Single-residue changes in a nanobody designed against S-adenosylmethionine tRNA ribosyltransferase

The target is S-adenosylmethionine tRNA ribosyltransferase from the Bacteroidota/Chlorobiota group.

Target sequence: MDISSTILSTAAKRGPDKSTCPSEIARMLFPNDWRKHMKAVLDTAIELHRQGKVVITQKGIPVDVDHIKGPVRIKIRE

Starting nanobody, numbered sequentially along the chain: QVQLVESGGGLVQAGGSLRLSCAASGYSLSTYDVGWFRQAPGKEREGVAAMLWPGDLTLYADSVKGRFTISRDKGKNTVYLQMDSLKPEDTATYYCAAWKLGVLSGRRYQWGQGTQVTVSS

Folding the sequences together gives this model.
């Protein structure tokens, strides 16, 4: 199962008013060792953000993805 | 070269309202994400509101949701922030920003000079 496709489908299911997070995606794809995959999931979300497909937020507002500090949410852009 | 100029700041009593404007020159904002950020003395800059392209999806910081409204006038190449029910903790320098996604390089924010908002108790 593809991390990118899982992020996109999960974010789309939540709609523009809700969000998902890297830990939720990691637990879906890698239930036995999800913490090990958190960086891979976050890096994939950042790439999708740069493609304009998702937005990464903290406290409801887009974050500077080059300087992320702390936990984030992922929302579909459309 | 892109230039963003904020205006509309000032001194206002708590409970009052202000409308900030951000005019862009040198290019059209119509295909950019736009937003407002603020920085109070001794604090880090924080995001306040954003309007994402396409579709003009709006996002608000939890601390301002329900009180602030971002909007844009594409014909005037201008972004607005309507600030209602202002509180002393909203006191900050407010910055307009624009950014574009999907480029090879990372996020490149275009920033204005800032406009001061002071809310007295």
């Amino acid at each position: 199962m593809d991390i990118s496709s899982t992020i996109l489908s999960t974010a789309a299911k939540r709609g523009p008013d809700k969000s998902t997070c890297p830990s939720e995606i990691a637990r879906m794809l890698f239930p036995n060792d999800w913490r090990k995959h958190m960086k891979a999931v976050l890096d994939t979300a950042i790439e999708l953000h740069r493609q304009g497909k998702v937005v990464i937020t903290q406290k409801g507002i887009p974050v500077d993805v080059d300087h992320i500090k702390g936990p984030v949410r992922i929302k579909i852009r459309e | 070269q892109v230039q963003l100029v904020e205006s509309g700041g000032g001194l206002v009593q708590a409970g009052g309202s202000l409308r900030l404007s951000c005019a862009a020159s040198g290019y059209s904002l119509s295909t950019y994400d736009v937003g407002w950020f603020r920085q109070a003395p001794g604090k880090e800059r924080e995001g306040v509101a954003a309007m994402l392209w396409p579709g003009d999806l709006t996002l608000y910081a939890d601390s301002v949701k329900g009180r602030f409204t971002i909007s844009r006038d594409k014909g005037k190449n201008t972004v607005y922030l309507q600030m209602d029910s202002l509180k002393p903790e909203d006191t900050a320098t407010y910055y307009c920003a624009a950014w574009k996604l999907g480029v090879l390089s990372g996020r490149r924010y275009q920033w204005g000079q800032g406009t001061q908002v002071t809310v007295s108790s």

All structures and outcomes described here come from computation, and none is a measurement.

(1) L52Y replaces a binder CDR2 leucine that rests against target Val55 and Arg77. With this change in place, predicted binding falls, and the starting design remains the current lead. The variant cannot be placed reliably on the target, so its contacts are unknown. A tyrosine ring may be too large for the space that leucine fills.

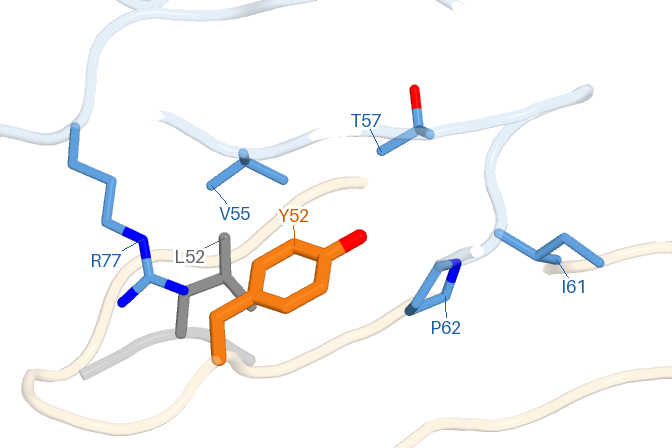
L52Y near target Val55, Pro62 and Arg77, with the old side chain in gray, the new one in orange and target residues in blue. In every panel, a dashed line is a polar contact in that particular model; only those that persist from model to model count as bonds in the text.

(2) G102V adds a branched side chain to a CDR3 glycine that only grazes target Arg50. Predicted affinity is lower than that of the current lead, and the change is dropped. No dependable binding geometry emerges. Valine may crowd the target helix or restrict a backbone shape that glycine allows.

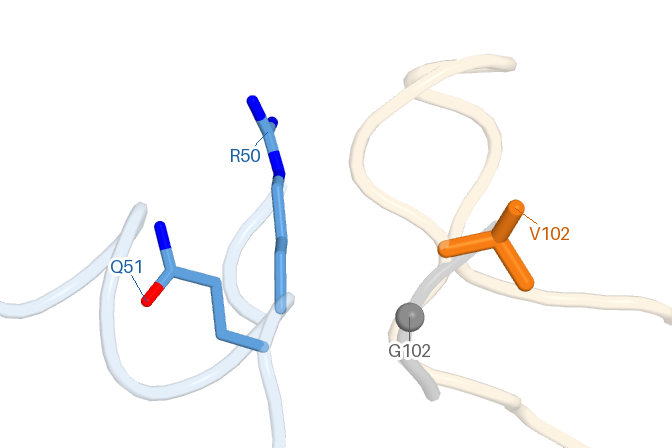
G102V beside target Arg50 and Gln51.

(3) L52W puts tryptophan in place of the binder leucine lying against target Val55 and Arg77. The variant is predicted to underperform the current lead, so leucine stays. Its position on the target is uncertain, but together with L52Y the result suggests that this site has little room for a large aromatic ring.

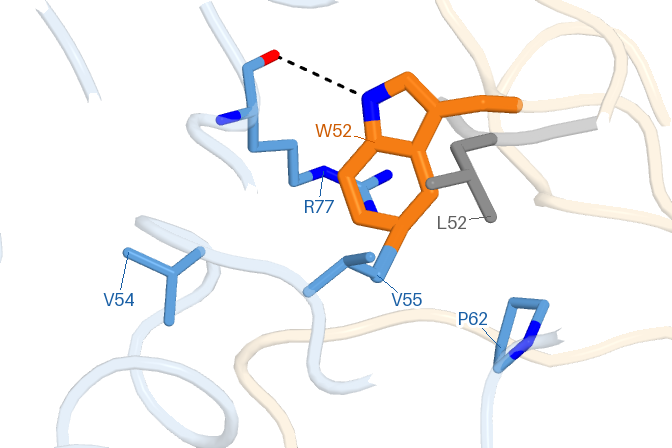
L52W with target Val54, Val55, Pro62 and Arg77.

(4) L101T shortens a CDR3 side chain that contacts target Gly52 and Arg77. Carrying this change, the modelled complex appears less stable than the current lead, and the variant is set aside. Its contacts cannot be assigned with confidence. Threonine, which branches close to the backbone, may fail to reach the surface that leucine covers.

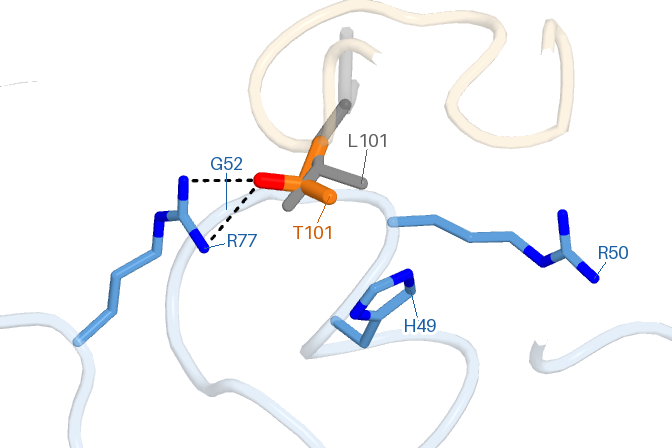
L101T with target His49, Arg50, Gly52 and Arg77.

(5) R107S removes a CDR3 arginine in marginal contact with target Asp66. With serine in place, predicted binding falls, and arginine is retained. The model settles on no reliable arrangement. Although the original contact is slight, a long, positively charged side chain may help by attracting this acidic target loop.

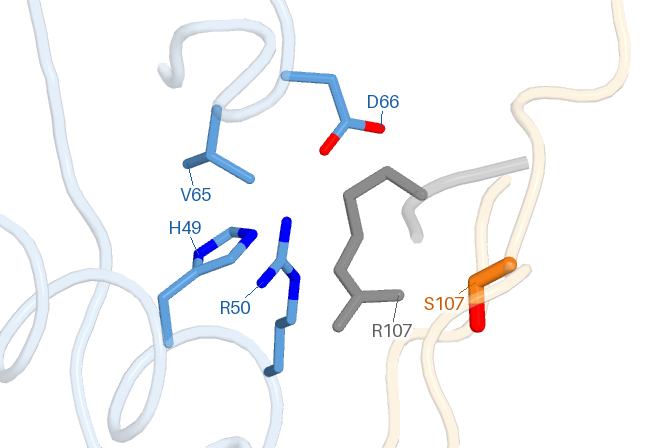
R107S superimposed on the earlier design's pose, near target Val65 and Asp66.

(6) L101K introduces lysine where the binder's leucine meets target Gly52 and Arg77. Predicted affinity is far higher, and this variant becomes the current lead. Lys101 lies against the same residues. Elsewhere, binder Leu59 loses contact with target Val55, and binder Asp62 loses its backbone hydrogen bond with target Lys59. Lysine's long hydrocarbon stem may preserve packing that threonine cannot, but the contacts do not explain so large a gain over leucine.

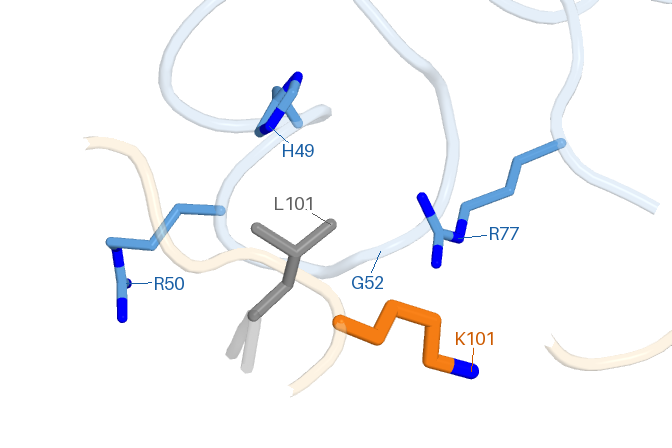
L101K with target His49, Arg50, Gly52 and Arg77.

(7) W53S substitutes serine for a CDR2 tryptophan whose backbone hydrogen-bonds to target Arg77. The binder is now predicted to outbind the current lead, and the change is carried forward. The backbone bond persists, while binder Lys101 now sits close to the like charge of target Arg77, normally an unfavorable pairing. Shedding a bulky indole may help the loop settle, although the contacts offer no clear cause.

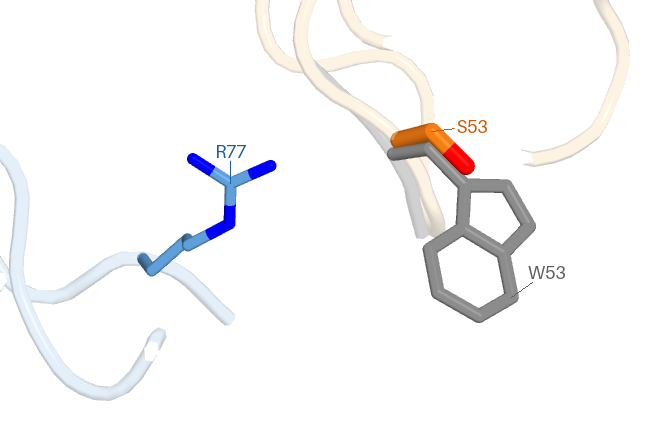
W53S beside target Arg77.

(8) G102P places proline at the CDR3 glycine, which in the current lead brushes target His49 and Arg50. The modelled complex appears far less stable, and glycine is kept. No trustworthy pose is obtained. Since valine is also disfavored, the loop probably needs either the small size of glycine or its backbone freedom.

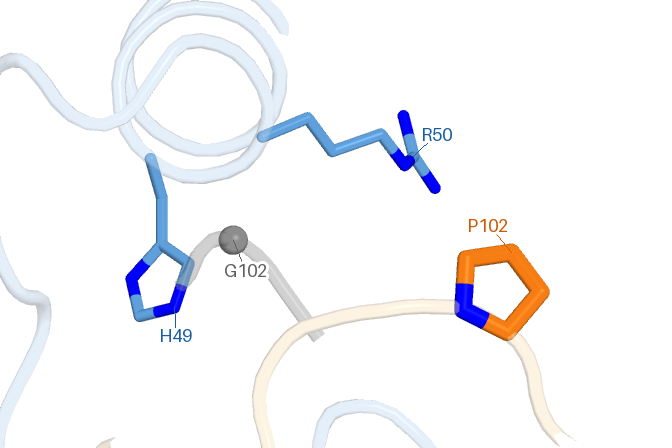
G102P superimposed on the earlier design's pose, with target His49 and Arg50.

(9) R107K exchanges one basic residue for another at binder Arg107, which by now forms a salt bridge with target Asp66. With lysine in place, predicted binding stays about level, and the current lead is unchanged. Lys107 makes only glancing contact with that aspartate. Taken with R107S, this suggests that positive charge or length matters more here than a well-formed salt bridge.

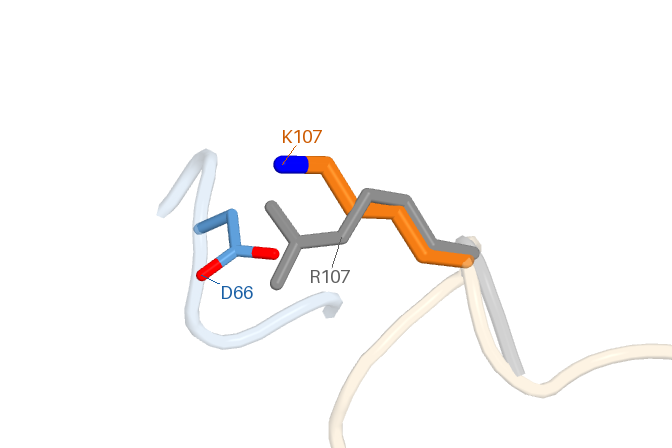
R107K beside target Asp66.

(10) G106R installs arginine at a CDR3 glycine whose backbone hydrogen-bonds to target Asp64. Predicted affinity is higher, and the variant takes over as the current lead. Arg106 keeps that bond, lies against target Asp64 and hydrogen-bonds to the backbone of target Pro62. Binder Leu104 also gains contact with target Ile46. The arginine plausibly fastens CDR3 to the target loop, where its charge suits the acidic surroundings.

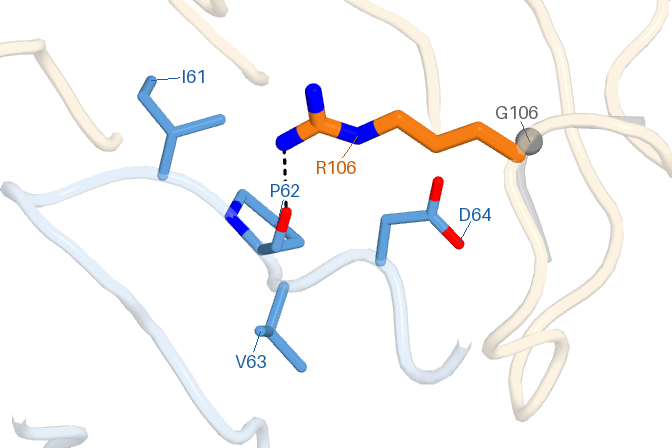
G106R along target Ile61, Pro62, Val63 and Asp64.

(11) T31N alters a CDR1 threonine that has no persistent contact with the target. In the prediction, the variant roughly matches the current lead, and it is not adopted. Binder Asn31 also stays clear of the target, which probably explains why trading one small polar residue for another matters little.

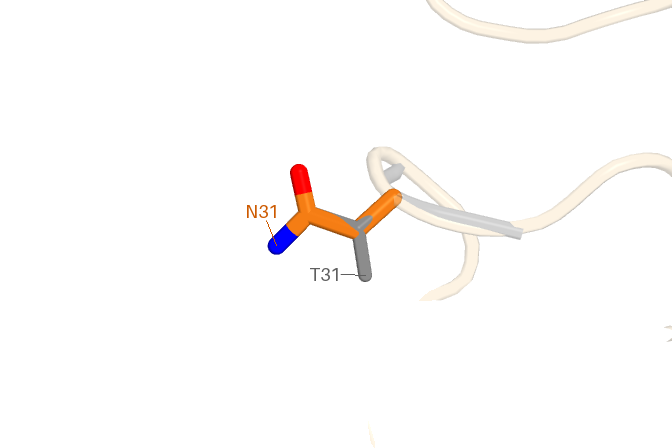
T31N, with no target residue near enough to be drawn.

(12) L104D puts an acid in place of a CDR3 leucine that nestles among target Ile46, His49, Arg50 and Val65 and shares a main-chain hydrogen bond with that valine. Carrying aspartate, the modelled complex appears far less stable than the current lead, and the change is discarded. The binder's placement becomes uncertain. A likely cause is the cost of stripping water from a carboxylate in a largely nonpolar site.

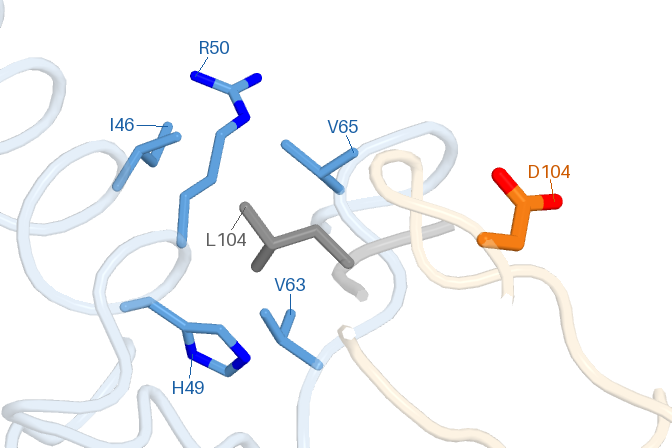
L104D superimposed on the earlier design's pose, among target Ile46, His49, Arg50 and Val65.

(13) Y32K replaces a CDR1 tyrosine that makes no lasting contact with the target. With lysine in place, predicted binding is essentially unchanged, and tyrosine stays. Binder Lys32 finds no partner either, suggesting that added positive charge does little away from the contact surface.

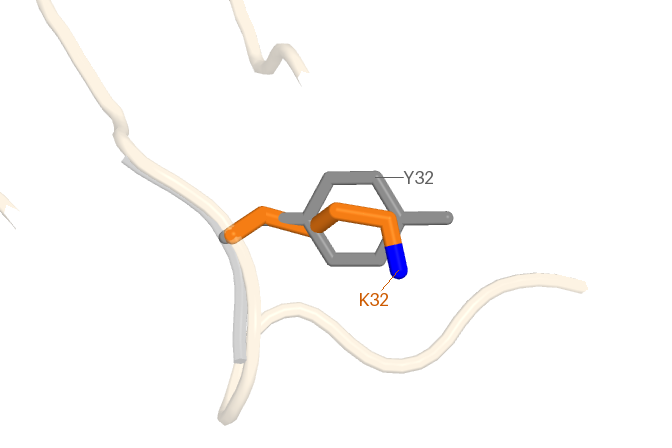
Y32K, with no target residue within drawing range.

(14) S53F returns an aromatic ring to the CDR2 position whose backbone bonds to target Arg77. Predicted affinity is similar to that of the current lead, which keeps serine. Binder Phe53 makes the same backbone bond. The earlier gain from W53S therefore seems to reflect something particular to tryptophan, since another sizeable ring is tolerated.

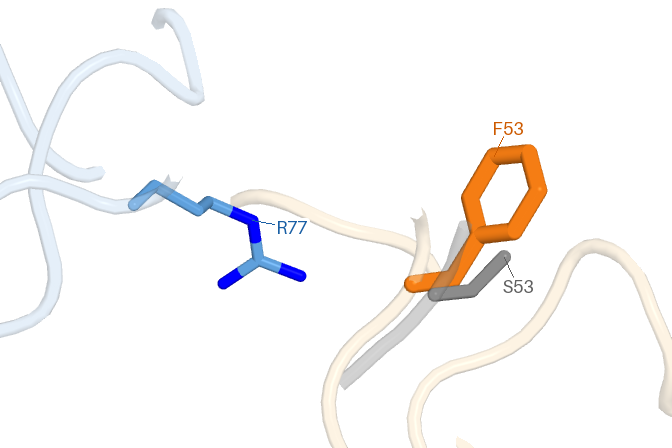
S53F beside target Arg77.

(15) A50K lengthens and charges a CDR2 alanine that sits against target Pro62. With this change, the binder is predicted to underperform the current lead by a wide margin, so alanine remains. The variant has no well-defined docking position. The close approach to the proline ring probably leaves room for a methyl group but not for a long, charged chain.

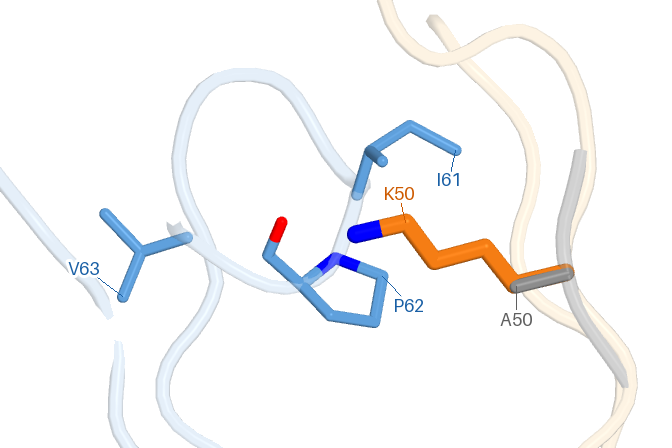
A50K superimposed on the earlier design's pose, with target Ile61, Pro62 and Val63.

(16) L104V trims the binder leucine that contacts target Ile46, His49, Arg50 and Val65. The modelled complex appears about as stable as the current lead, and leucine is retained. Val104 no longer reaches target Ile46 but keeps the other contacts, including the main-chain bond with target Val65. Set against L104D, this implies that nonpolar character counts for more than exact length.

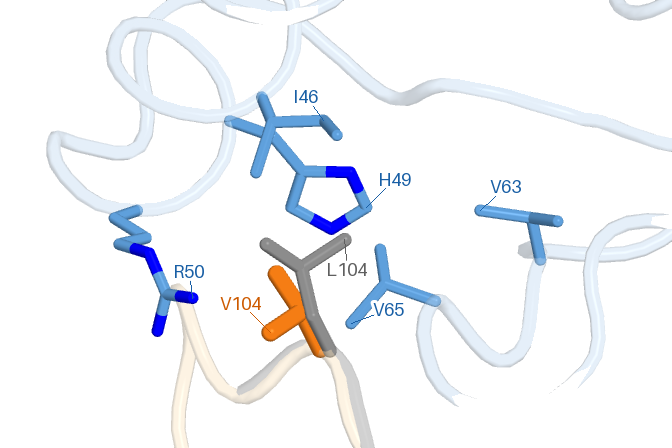
L104V among target Ile46, His49, Arg50 and Val65.

(17) S105Y enlarges a CDR3 serine that hydrogen-bonds to target Asp66. With tyrosine in place, predicted binding holds roughly level, and the change is not taken up. Tyr105 gives up the bond and leans on target Val65 and Asp66, while binder Leu57 gains contact with target Pro16. The added packing may offset the lost polar interaction.

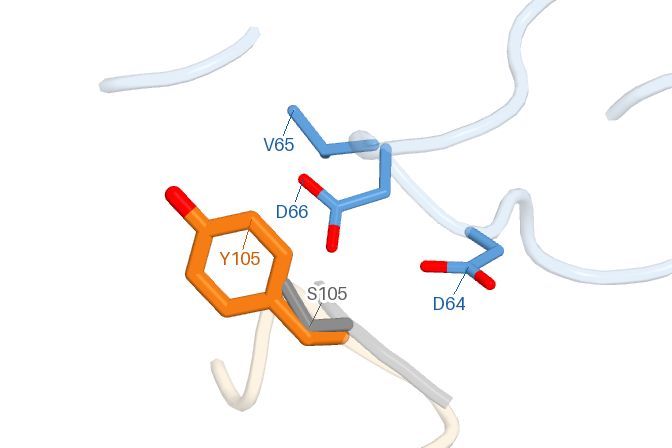
S105Y with target Asp64, Val65 and Asp66.

(18) R106K substitutes lysine for the binder arginine that hydrogen-bonds to the backbone of target Pro62 and engages target Asp64 through packing and a backbone bond. Predicted affinity is lower than that of the current lead, so arginine stays. Lys106 still touches the aspartate, but the hydrogen bonds are gone. Charge alone thus seems insufficient, and the reach and bonding geometry of arginine's guanidinium group probably matter.

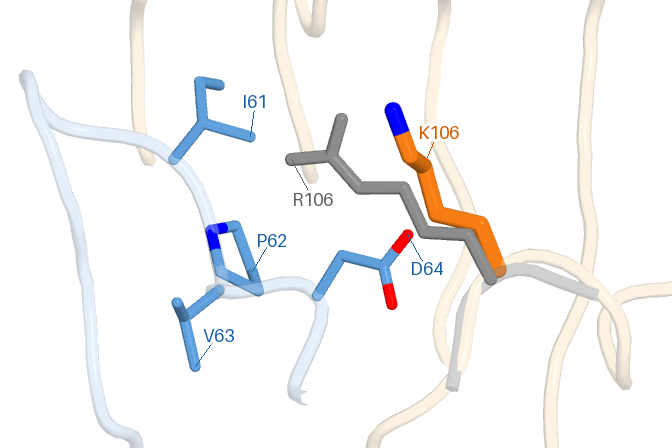
R106K along target Ile61, Pro62, Val63 and Asp64.

The best design overall is variant 10, which carries L101K, W53S and G106R. It is predicted to bind far better than the starting nanobody, and its interface is modelled with confidence.

Final sequence: QVQLVESGGGLVQAGGSLRLSCAASGYSLSTYDVGWFRQAPGKEREGVAAMLSPGDLTLYADSVKGRFTISRDKGKNTVYLQMDSLKPEDTATYYCAAWKKGVLSRRRYQWGQGTQVTVSS

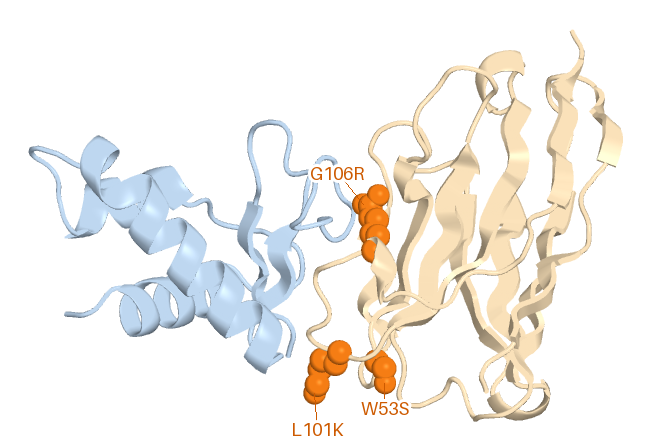
The whole final complex, with the target in pale blue, the binder in pale orange and the side chains that differ from the start as orange spheres.

The predictions favor a binder whose CDR3 lies between the target helix bearing Ile46, His49 and Arg50 and the target loop from Pro62 to Asp66. On the binder, this calls for a nonpolar residue at 104 (leucine or valine), arginine at 106 to hydrogen-bond with the loop, and either arginine or lysine at 107 near target Asp66. Lysine is the best residue tried at 101, despite its proximity to target Arg77, and glycine is preferred at 102.

In CDR2, the predictions favor a small alanine at 50 against target Pro62 and leucine at 52 against target Val55 and Arg77. Binder position 53 bonds through its backbone and accepts serine or phenylalanine. Position 105 in CDR3 accepts serine or tyrosine, and the changes tried at 31 and 32 in CDR1 make little difference. The final model also shows salt bridges from binder Asp33 to target Arg77 and from binder Glu44 to target Lys69, with binder Leu59 against target Pro62 and Lys75, although no variant tests these positions.

The predictions disfavor large aromatic rings at binder position 52, tryptophan at 53, threonine at 101, valine at 102, glycine or lysine at 106 and serine at 107. The heaviest predicted penalties come from proline at 102 and from placing charge in nonpolar contacts, as with lysine at 50 or aspartate at 104.